The binder covered a mostly acidic patch of a bacterial stress responsive A/B barrel domain, where a helix carrying two prolines runs through a loop into a strand. All structures and effects on binding described here were computed, not measured.

Target sequence: MIKHVVAFRMDKKLSADEKTDAMNKMKSLLEALPPKIDELEAAEVGINFNPTDAAFDVVLTTTHLSKEALGTYAGHPEHLEVLAYIRSVISERIVVDYEVS

Starting antibody Fv: VH: DVQLQESGPSLVKPSQTLSLTCSVTGDSITFRYSSWIRKFPGNRLEYMGYVSVSSSTLYNPSLKSRISITRDTSKNQYYLDLNSVTTEDTATYYCANGKLRYWGQGTLVTVSA VL: DIVLTQSPATLSVTPGNSVSLSCRASQSVETFLHWYQQKSHESPRLLIKFTSKLESGIPSRFSGSGSGTDFTLSINSVETEDFGMYFCQQIDDYVPTFGGGTKLEIK

Structure prediction before any mutation:
């Protein structure tokens, strides 16, 4: 089983209200994906409450049955639509992929 | 193999709370959505809701004020509580996970005075 | 709510013949429709995902087609083990809903 963890920083040109709205929309769109993508077993979005110098704003954790399933998810049309929106509201992302037995 | 098993009472009186347990073996519920579904007499299926990997929930709006789905990952179990039952809640109750790939055998619960 | 209407309610068939089961949605669900089989005294079994994708371990005599509002489950050369209930399920909206089922029985 594979975990795909992505942290995002919101675009600094967004107002505080725009950031809040964008983070909630990201959460809604991403968490609606699992029923629509066979290769995506689960998706969880957390919104950070504790802004420090090292802090990111949003974390996505996805679950996949295999490395191949993760690859198929990454290119899936439903995911790519959501990704287009996410790219319009973030400035930075980092990724960790790891195995869970 | 992944196996799910429902357990709980087979008879509940009206106005009481129906409480069921799903015990899971062969997989960890920590990383899965954990669902409850019921089948009424006459073969109508109803999706009741789930508890997510973050322990957040989604409930069928028809049940939202009465339903609670919780889990205990240390026991690899999750639970259904349905409050204020009536005879209309008589059904076979199934637990399911893996996006409904894996189902328990079902347990018949009768609500009767 | 998206209502799924399955027809016919009962379908009688001689083993070896082919059948088609219908599921019609009250509004478009695109391709987000699944099919389940439930035999007597068993739990539901997932057959077809996303209209036409066969679940692992399901015999190739099962197939699915359709889009939008009209969907079909086809069974080519029905076997005696295929008799039972068949349900469609939409997963396009908020809460999944199931069709009322079609009973496949021996003629």
């Amino acid at each position: 089983m594979i975990k795909h963890v992505v942290a995002f920083r919101m675009d600094k040109k967004l107002s505080a209200d725009e950031k809040t709205d964008a983070m909630n929309k990201m959460k809604s769109l991403l968490e609606a994906l699992p029923p629509k993508i066979d290769e995506l077993e689960a998706a969880e979005v957390g919104i950070n409450f504790n802004p420090t110098d090292a802090a990111f704003d949003v974390v996505l954790t996805t679950t996949h049955l295999s490395k191949e399933a993760l690859g198929t998810y990454a290119g899936h049309p439903e995911h790519l639509e959501v990704l287009a929106y996410i790219r319009s509201v973030i400035s930075e992302r980092i990724v960790v992929d790891y195995e869970v037995s | 193999d992944v196996q799910l098993q429902e357990s709980g009472p087979s008879l509940v009186k009206p106005s009481q709370t129906l409480s069921l347990t799903c015990s899971v073996t062969g997989d960890s519920i920590t990383f899965r959505y954990s669902s409850w579904i019921r089948k009424f007499p006459g073969n109508r299926l109803e999706y009741m809701g789930y508890v997510s990997v973050s322990s957040s929930t989604l409930y069928n709006p028809s049940l939202k004020s009465r339903i609670s789905i919780t889990r205990d990952t240390s026991k690899n179990q999750y639970y259904l509580d349905l409050n204020s039952v009536t005879t209309e809640d008589t059904a076979t109750y199934y637990c399911a996970n893996g996006k409904l790939r894996y189902w328990g055998q079902g347990t018949l619960v009768t609500v009767s005075a | 709510d998206i209502v799924l209407t399955q027809s016919p309610a009962t379908l009688s068939v001689t083993p070896g013949n082919s059948v088609s089961l219908s599921c019609r949605a009250s509004q478009s669900v695109e391709t987000f429709l699944h099919w389940y089989q439930q035999k007597s005294h068993e739990s539901p079994r997932l057959l077809i995902k996303f209209t036409s994708k066969l679940e692992s371990g399901i015999p190739s005599r099962f197939s699915g087609s359709g889009s939008g509002t009209d969907f079909t489950l086809s069974i080519n050369s029905v076997e005696t083990e295929d008799f039972g209930m068949y349900f469609c399920q939409q997963i396009d909206d908020y809460v999944p809903t199931f069709g009322g089922g079609t009973k496949l029985e021996i003629k």

H: and L: mark the binder's heavy and light chains, and target residues have no prefix. Numbering is sequential along each chain.

## Candidate 1

R to W at position H:32, G to K at H:98, K to H at L:53 and I to M at L:91 ranked far worse than the starting design. No reliable pose emerged. Removing the salt bridges from H:R32 to E41 and L:K53 to D38 and E39 may have contributed.

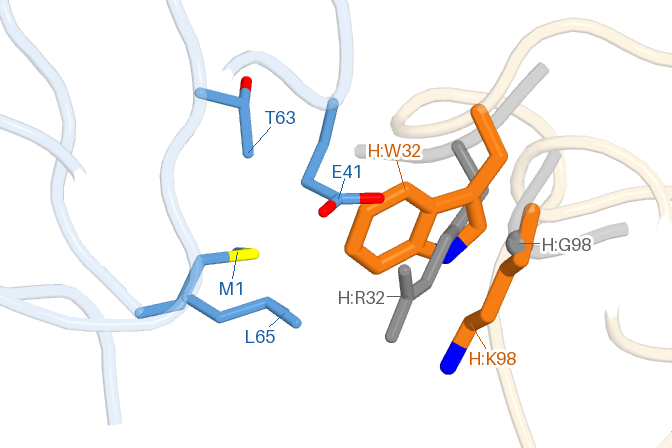
H:R32 to W and H:G98 to K near E41 and T63, with old side chains gray, new ones orange and target residues blue. The close-ups each come from a single predicted structure, whose polar contacts are dashed; the text follows the consensus of the predictions, so the two can differ.

## Candidate 2

D to Y at position H:27, Y to M at H:33, R to H at H:101 and F to H at L:50 ranked far worse, leaving the pose uncertain. Methionine lacks the hydroxyl that had linked H:Y33 to the A43 backbone, and mostly neutral histidine probably could not replace H:R101's salt bridges to D38 and E41.

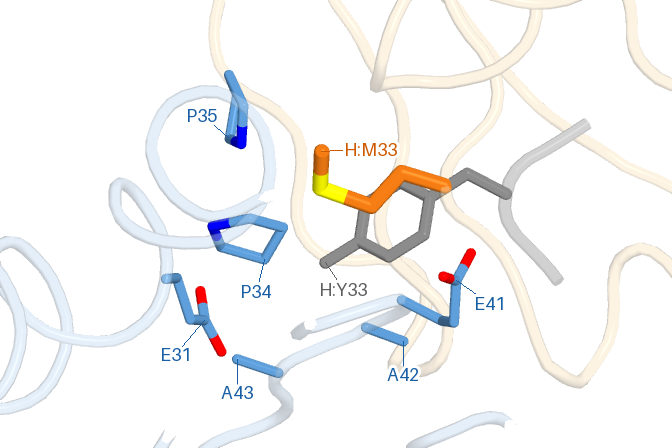
H:Y33 to M near P34, A42 and A43.

## Candidate 3

With F to Y at position L:32, F to G at L:50 and K to H at L:53, the design ranked far worse. It could not be placed confidently. L:F32 had rested against K36 and E78, and L:F50 against P35, K36 and D38, a surface glycine has no side chain to cover.

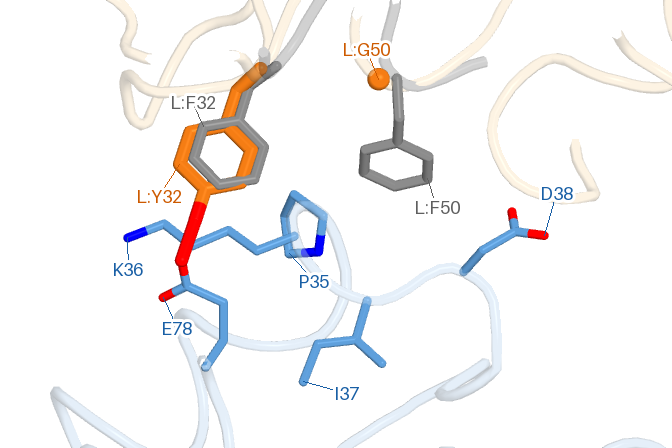
L:F32 to Y and L:F50 to G near K36, D38 and E78.

## Candidate 4

F to Y at position H:31, R to Y at H:32, S to W at H:34 and L to S at L:54 ranked worse. H:Y31 kept K3 but lost V100, and L:I91 left P35. Although H:Y32 touched E41, that glutamate lost its salt bridges to both H:R32 and H:R101, a plausible cost.

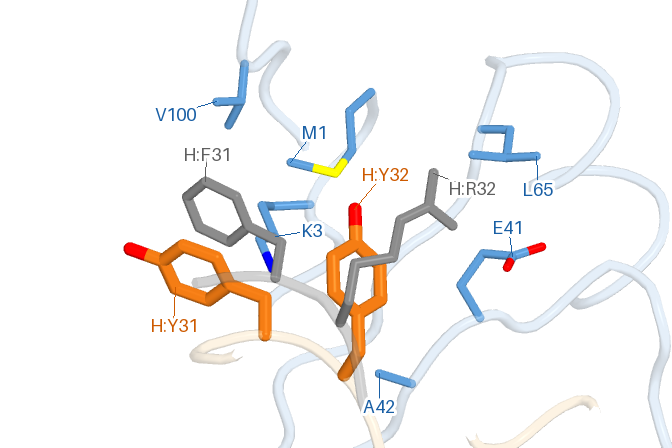
H:F31 to Y and H:R32 to Y near K3, E41 and V100.

## Candidate 5

S to K at position H:54, K to Y at H:99 and D to Q at L:92 ranked far worse, with no dependable pose. H:K99 had hydrogen-bonded to the backbone of P34, I37 and L40. Lysine's ammonium group can serve three carbonyls at once, an arrangement tyrosine presumably could not reproduce.

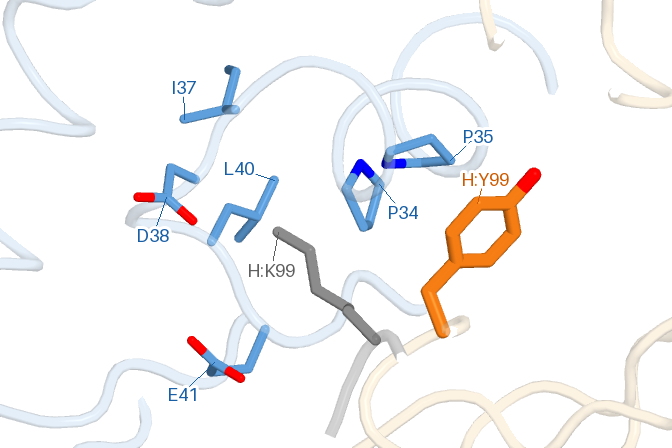
H:K99 to Y near P34, I37 and L40.

## Candidate 6

Combining V to E at position H:53, S to A at H:54 and K to R at H:99 ranked far worse. The pose was unresolved. Arginine kept the charge, but its broad tip may have fitted the lysine site poorly, while glutamate risked repulsion where H:V53 had touched E44.

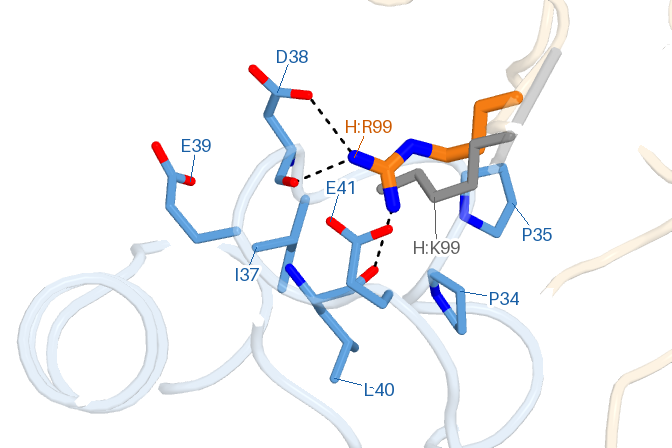
H:K99 to R near P34, I37 and L40.

## Candidate 7

F to N at position H:31, V to P at H:53, S to T at H:56 and P to M at L:96 ranked better and became the running best. Positions H:31 and H:53 now only grazed the target, as did H:T56. Elsewhere, H:K99 gained packing against P34 and L:D92 a backbone hydrogen bond to K36, so the benefit may have been indirect.

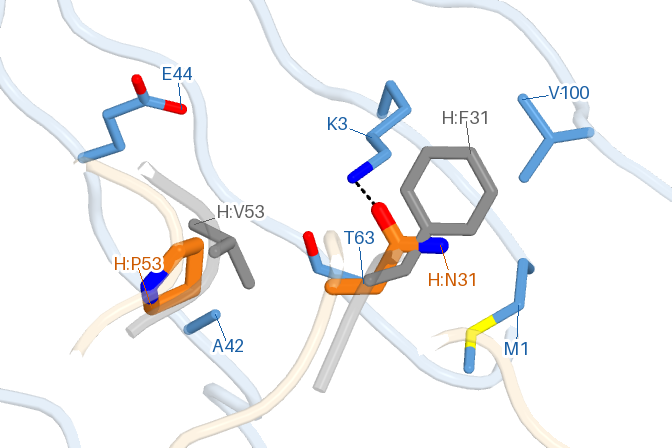
H:F31 to N and H:V53 to P near K3, A42 and E44.

## Candidate 8

T to D at position H:30, L to G at H:100 and S to T at L:52 ranked far better and were carried forward. Of these, only H:D30 reached the target, brushing K3 and T63. The gain may reflect a resettled interface: H:Y33 hydrogen-bonded to the E31 backbone, H:S54 bonded to K27 and H:N31 met T63, although H:K99 lost its packing with P34 and L:F50 with P35.

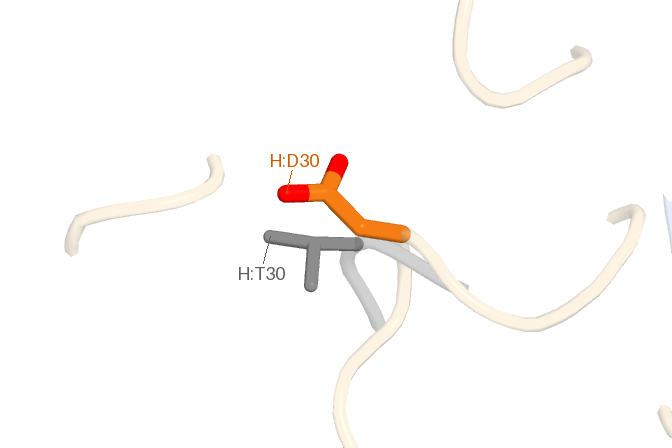
H:T30 to D, with no target residue close enough to draw.

## Candidate 9

Y to R at position H:33, K to L at L:49 and F to Y at L:50 ranked far worse than the new running best. No trustworthy pose was found. Likely costs were H:Y33's hydrogen bonds to the E31 and A43 backbone and L:K49's salt bridge to D38.

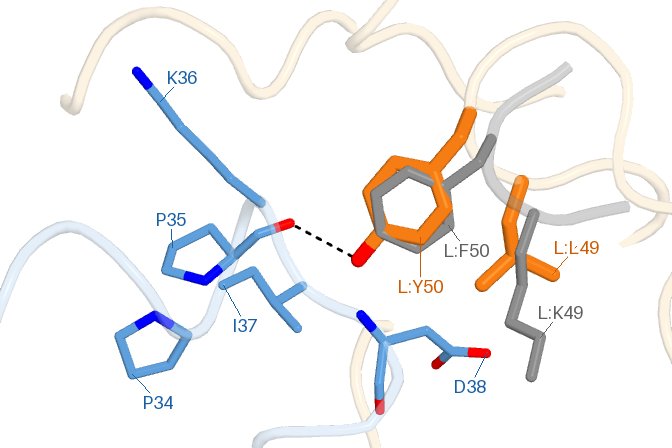
L:F50 to Y and L:K49 to L near K36 and D38.

## Candidate 10

With L to V at position H:58, G to V at H:98 and Y to Q at L:94, the design ranked better and took over as running best. Where glycine had skimmed E41, H:V98 sat against P35. H:Y33 added packing with E31 and P35, and L:I91 with K36. Covering the nonpolar proline ring may have outweighed losing H:P53's contact with A42 and H:K99's bond to the D38 backbone.

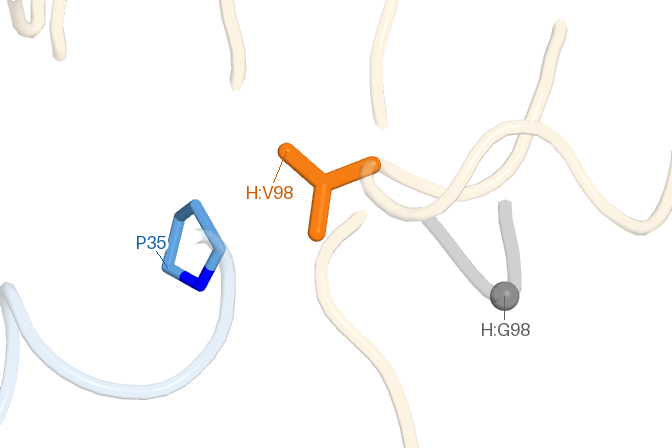
H:G98 to V beside P35, with the old binder laid onto the new pose.

## Candidate 11

R to Y at position H:32, Y to V at H:33, P to R at H:53 and K to H at L:53 ranked far worse. H:V33 still touched P34 and A42 but lost both bonds to the target backbone, and the salt bridges to E41 and E39 disappeared. H:R53 paired with E44, though nearby K3 probably repelled it.

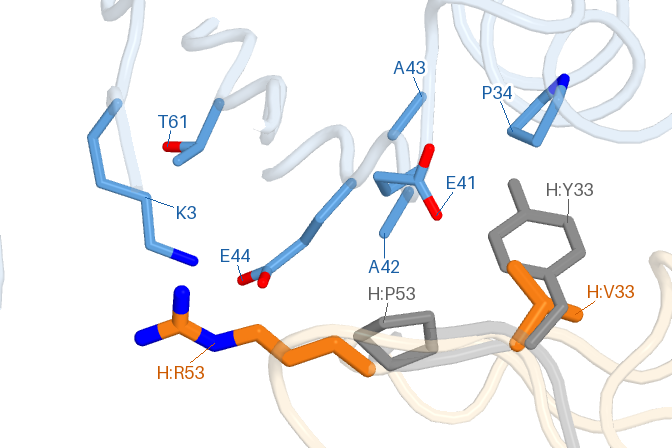
H:Y33 to V and H:P53 to R near K3, P34, A42 and E44.

## Candidate 12

Y to F at position H:33, P to R at H:53, S to G at H:54 and F to Y at L:50 together ranked far worse. H:F33 kept most of the packing but, lacking a hydroxyl, lost both backbone bonds. Glycine dropped H:S54's bonds to K27 and E31, and H:R53 again lay near both E44 and K3. New bonds from L:Y50 to the P35 and D38 backbone apparently did not compensate.

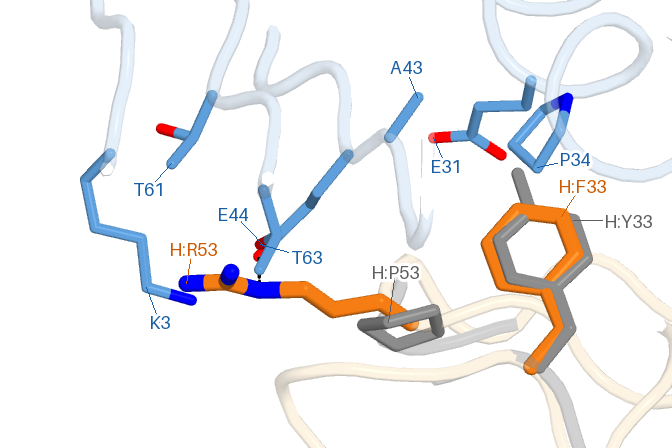
H:Y33 to F and H:P53 to R near K3, E31, A43 and E44.

## Candidate 13

The design with Y to E at position H:33, S to K at H:54 and K to N at H:99 ranked far worse. All three positions lost their hydrogen bonds. H:N99 only brushed E41, probably being too short to reach the carbonyls that lysine had held.

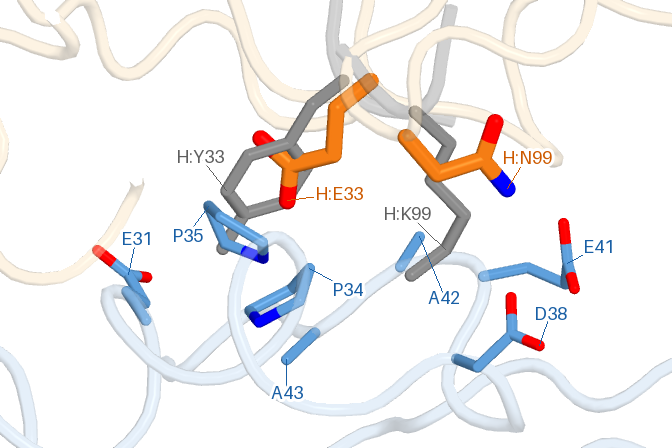
H:Y33 to E and H:K99 to N near P34, E41 and A42.

## Candidate 14

N to Y at position H:31, Y to I at H:50 and V to W at H:98 ranked far worse. H:Y31 lost asparagine's hydrogen bond to K3, and H:T56 its bond to E31. H:W98 stayed against P35 while H:Y33 left it, which suggested crowding.

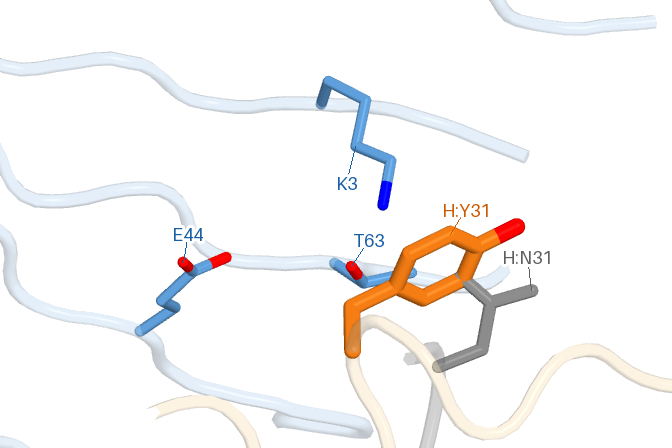
H:N31 to Y near K3 and T63, with the old binder laid onto the new pose.

## Candidate 15

D to A at position H:27, S to T at H:54 and F to I at L:32 ranked far worse. H:T54 kept serine's hydrogen bonds and added packing, so the cost may have lain elsewhere. The smaller L:I32 lost E78, H:N31 lost K3 and T63, and H:R32 lost its bridge to E41.

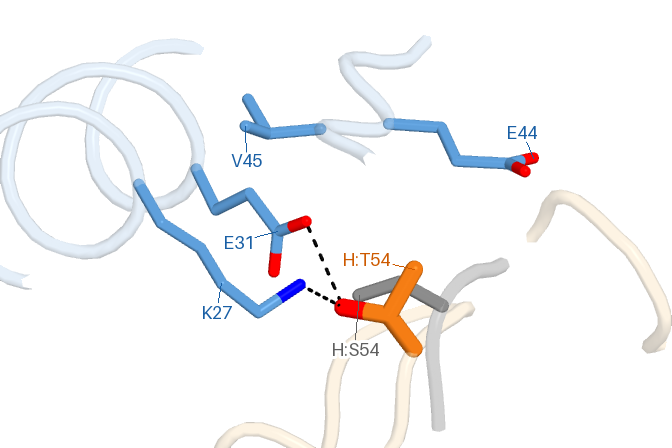
H:S54 to T near K27, E31 and E44.

## Candidate 16

After Y to D at position H:50, S to G at H:52, F to L at L:32 and F to Q at L:50, the design ranked far worse. L:L32 retained both partners, but L:Q50 traded packing against K36 and D38 for a bond to the K36 backbone. H:Y33 also lost its hold on E31 and P35, perhaps for want of support from neighboring residues.

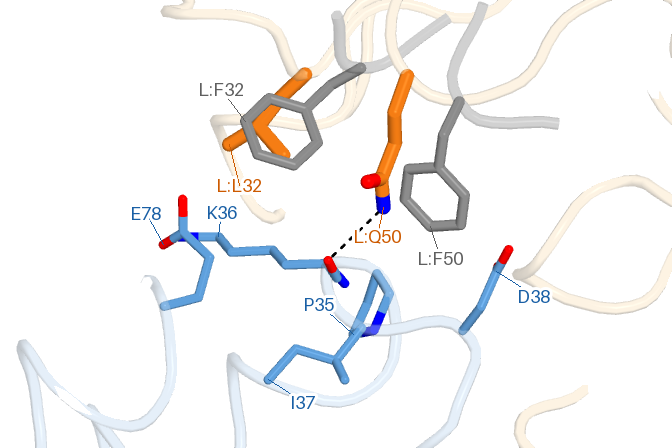
L:F50 to Q and L:F32 to L near K36, D38 and E78.

## Candidate 17

S to W at position H:34, S to T at H:52 and D to Y at L:92 ranked better and were kept. L:Y92 preserved the backbone hydrogen bond to K36 but gave up the salt bridge. H:W34 made no lasting target contact, and H:T52 grazed E31 as serine had. These contacts did not explain the gain.

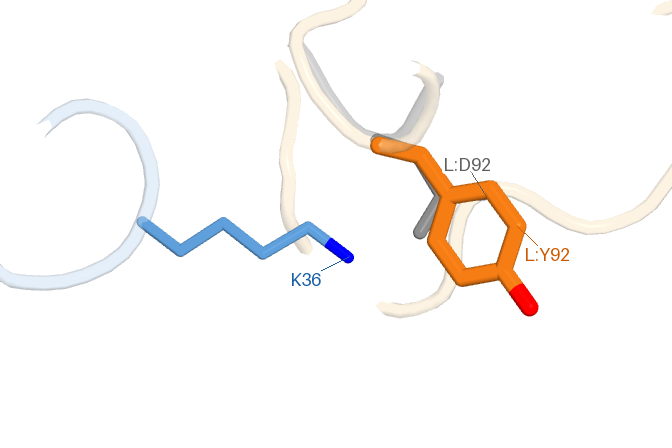
L:D92 to Y beside K36.

## Candidate 18

Y to D at position H:33, R to L at H:101 and F to I at L:32 ranked far worse. H:D33 lost tyrosine's hydrogen bonds and close packing, H:L101 the salt bridge to D38, and L:I32 the contact with E78. Adding an acid while removing a base probably suited this acidic patch poorly.

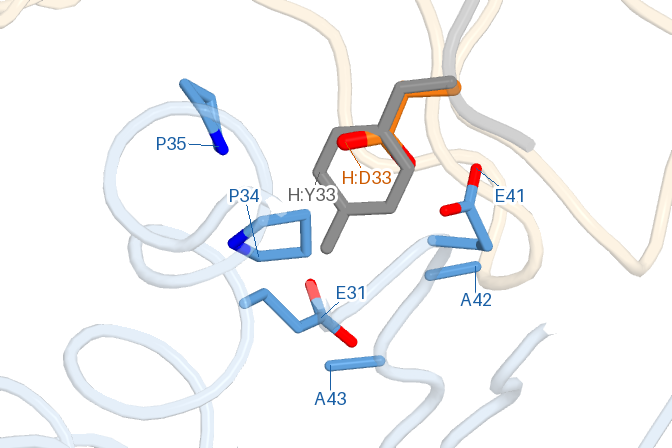
H:Y33 to D near P34, P35 and E41.

## The overall best

Candidate 17, which also carried the changes of candidates 7, 8 and 10, was the overall best. It ranked far better than the start and had a confidently predicted interface.

Final sequence: VH: DVQLQESGPSLVKPSQTLSLTCSVTGDSIDNRYWSWIRKFPGNRLEYMGYVTPSSTTVYNPSLKSRISITRDTSKNQYYLDLNSVTTEDTATYYCANVKGRYWGQGTLVTVSA VL: DIVLTQSPATLSVTPGNSVSLSCRASQSVETFLHWYQQKSHESPRLLIKFTTKLESGIPSRFSGSGSGTDFTLSINSVETEDFGMYFCQQIYDQVMTFGGGTKLEIK

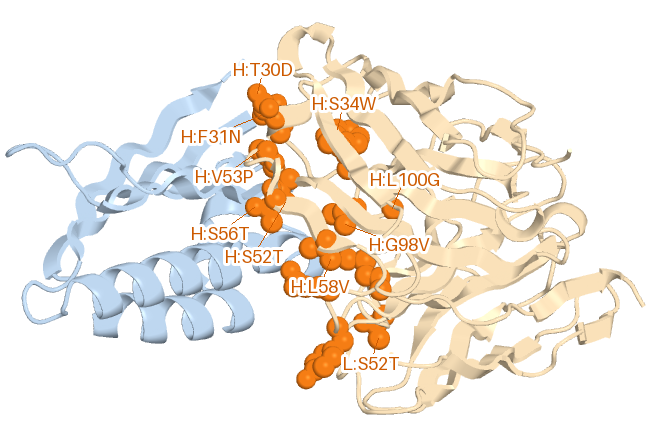
The final complex, target pale blue and binder pale orange, with side chains that differ from the start as orange spheres.

## What the predictions favored

Changes always came in groups, so each position's role is an inference. The predictions favored two side chains that bonded to the target's backbone: tyrosine at H:33 for E31 and A43, and lysine at H:99 for P34, I37 and L40. Every candidate replacing either ranked far worse, even with phenylalanine or arginine as the respective substitute.

Around them, the favored design set positive charges against the acidic stretch, with H:R32 at E41, H:R101 and L:K49 at D38, and L:K53 at D38 and E39. Phenylalanines at L:32 and L:50 flanked K36, and nonpolar H:V98 and L:M96 covered P35. Small polar residues supplied hydrogen bonds, H:N31 to K3, H:S54 to K27 and E31, and H:T56 to E31.

The predictions argued against removing those positive charges, replacing either phenylalanine, putting a charge at H:53 near both K3 and E44, or placing a large side chain at H:98.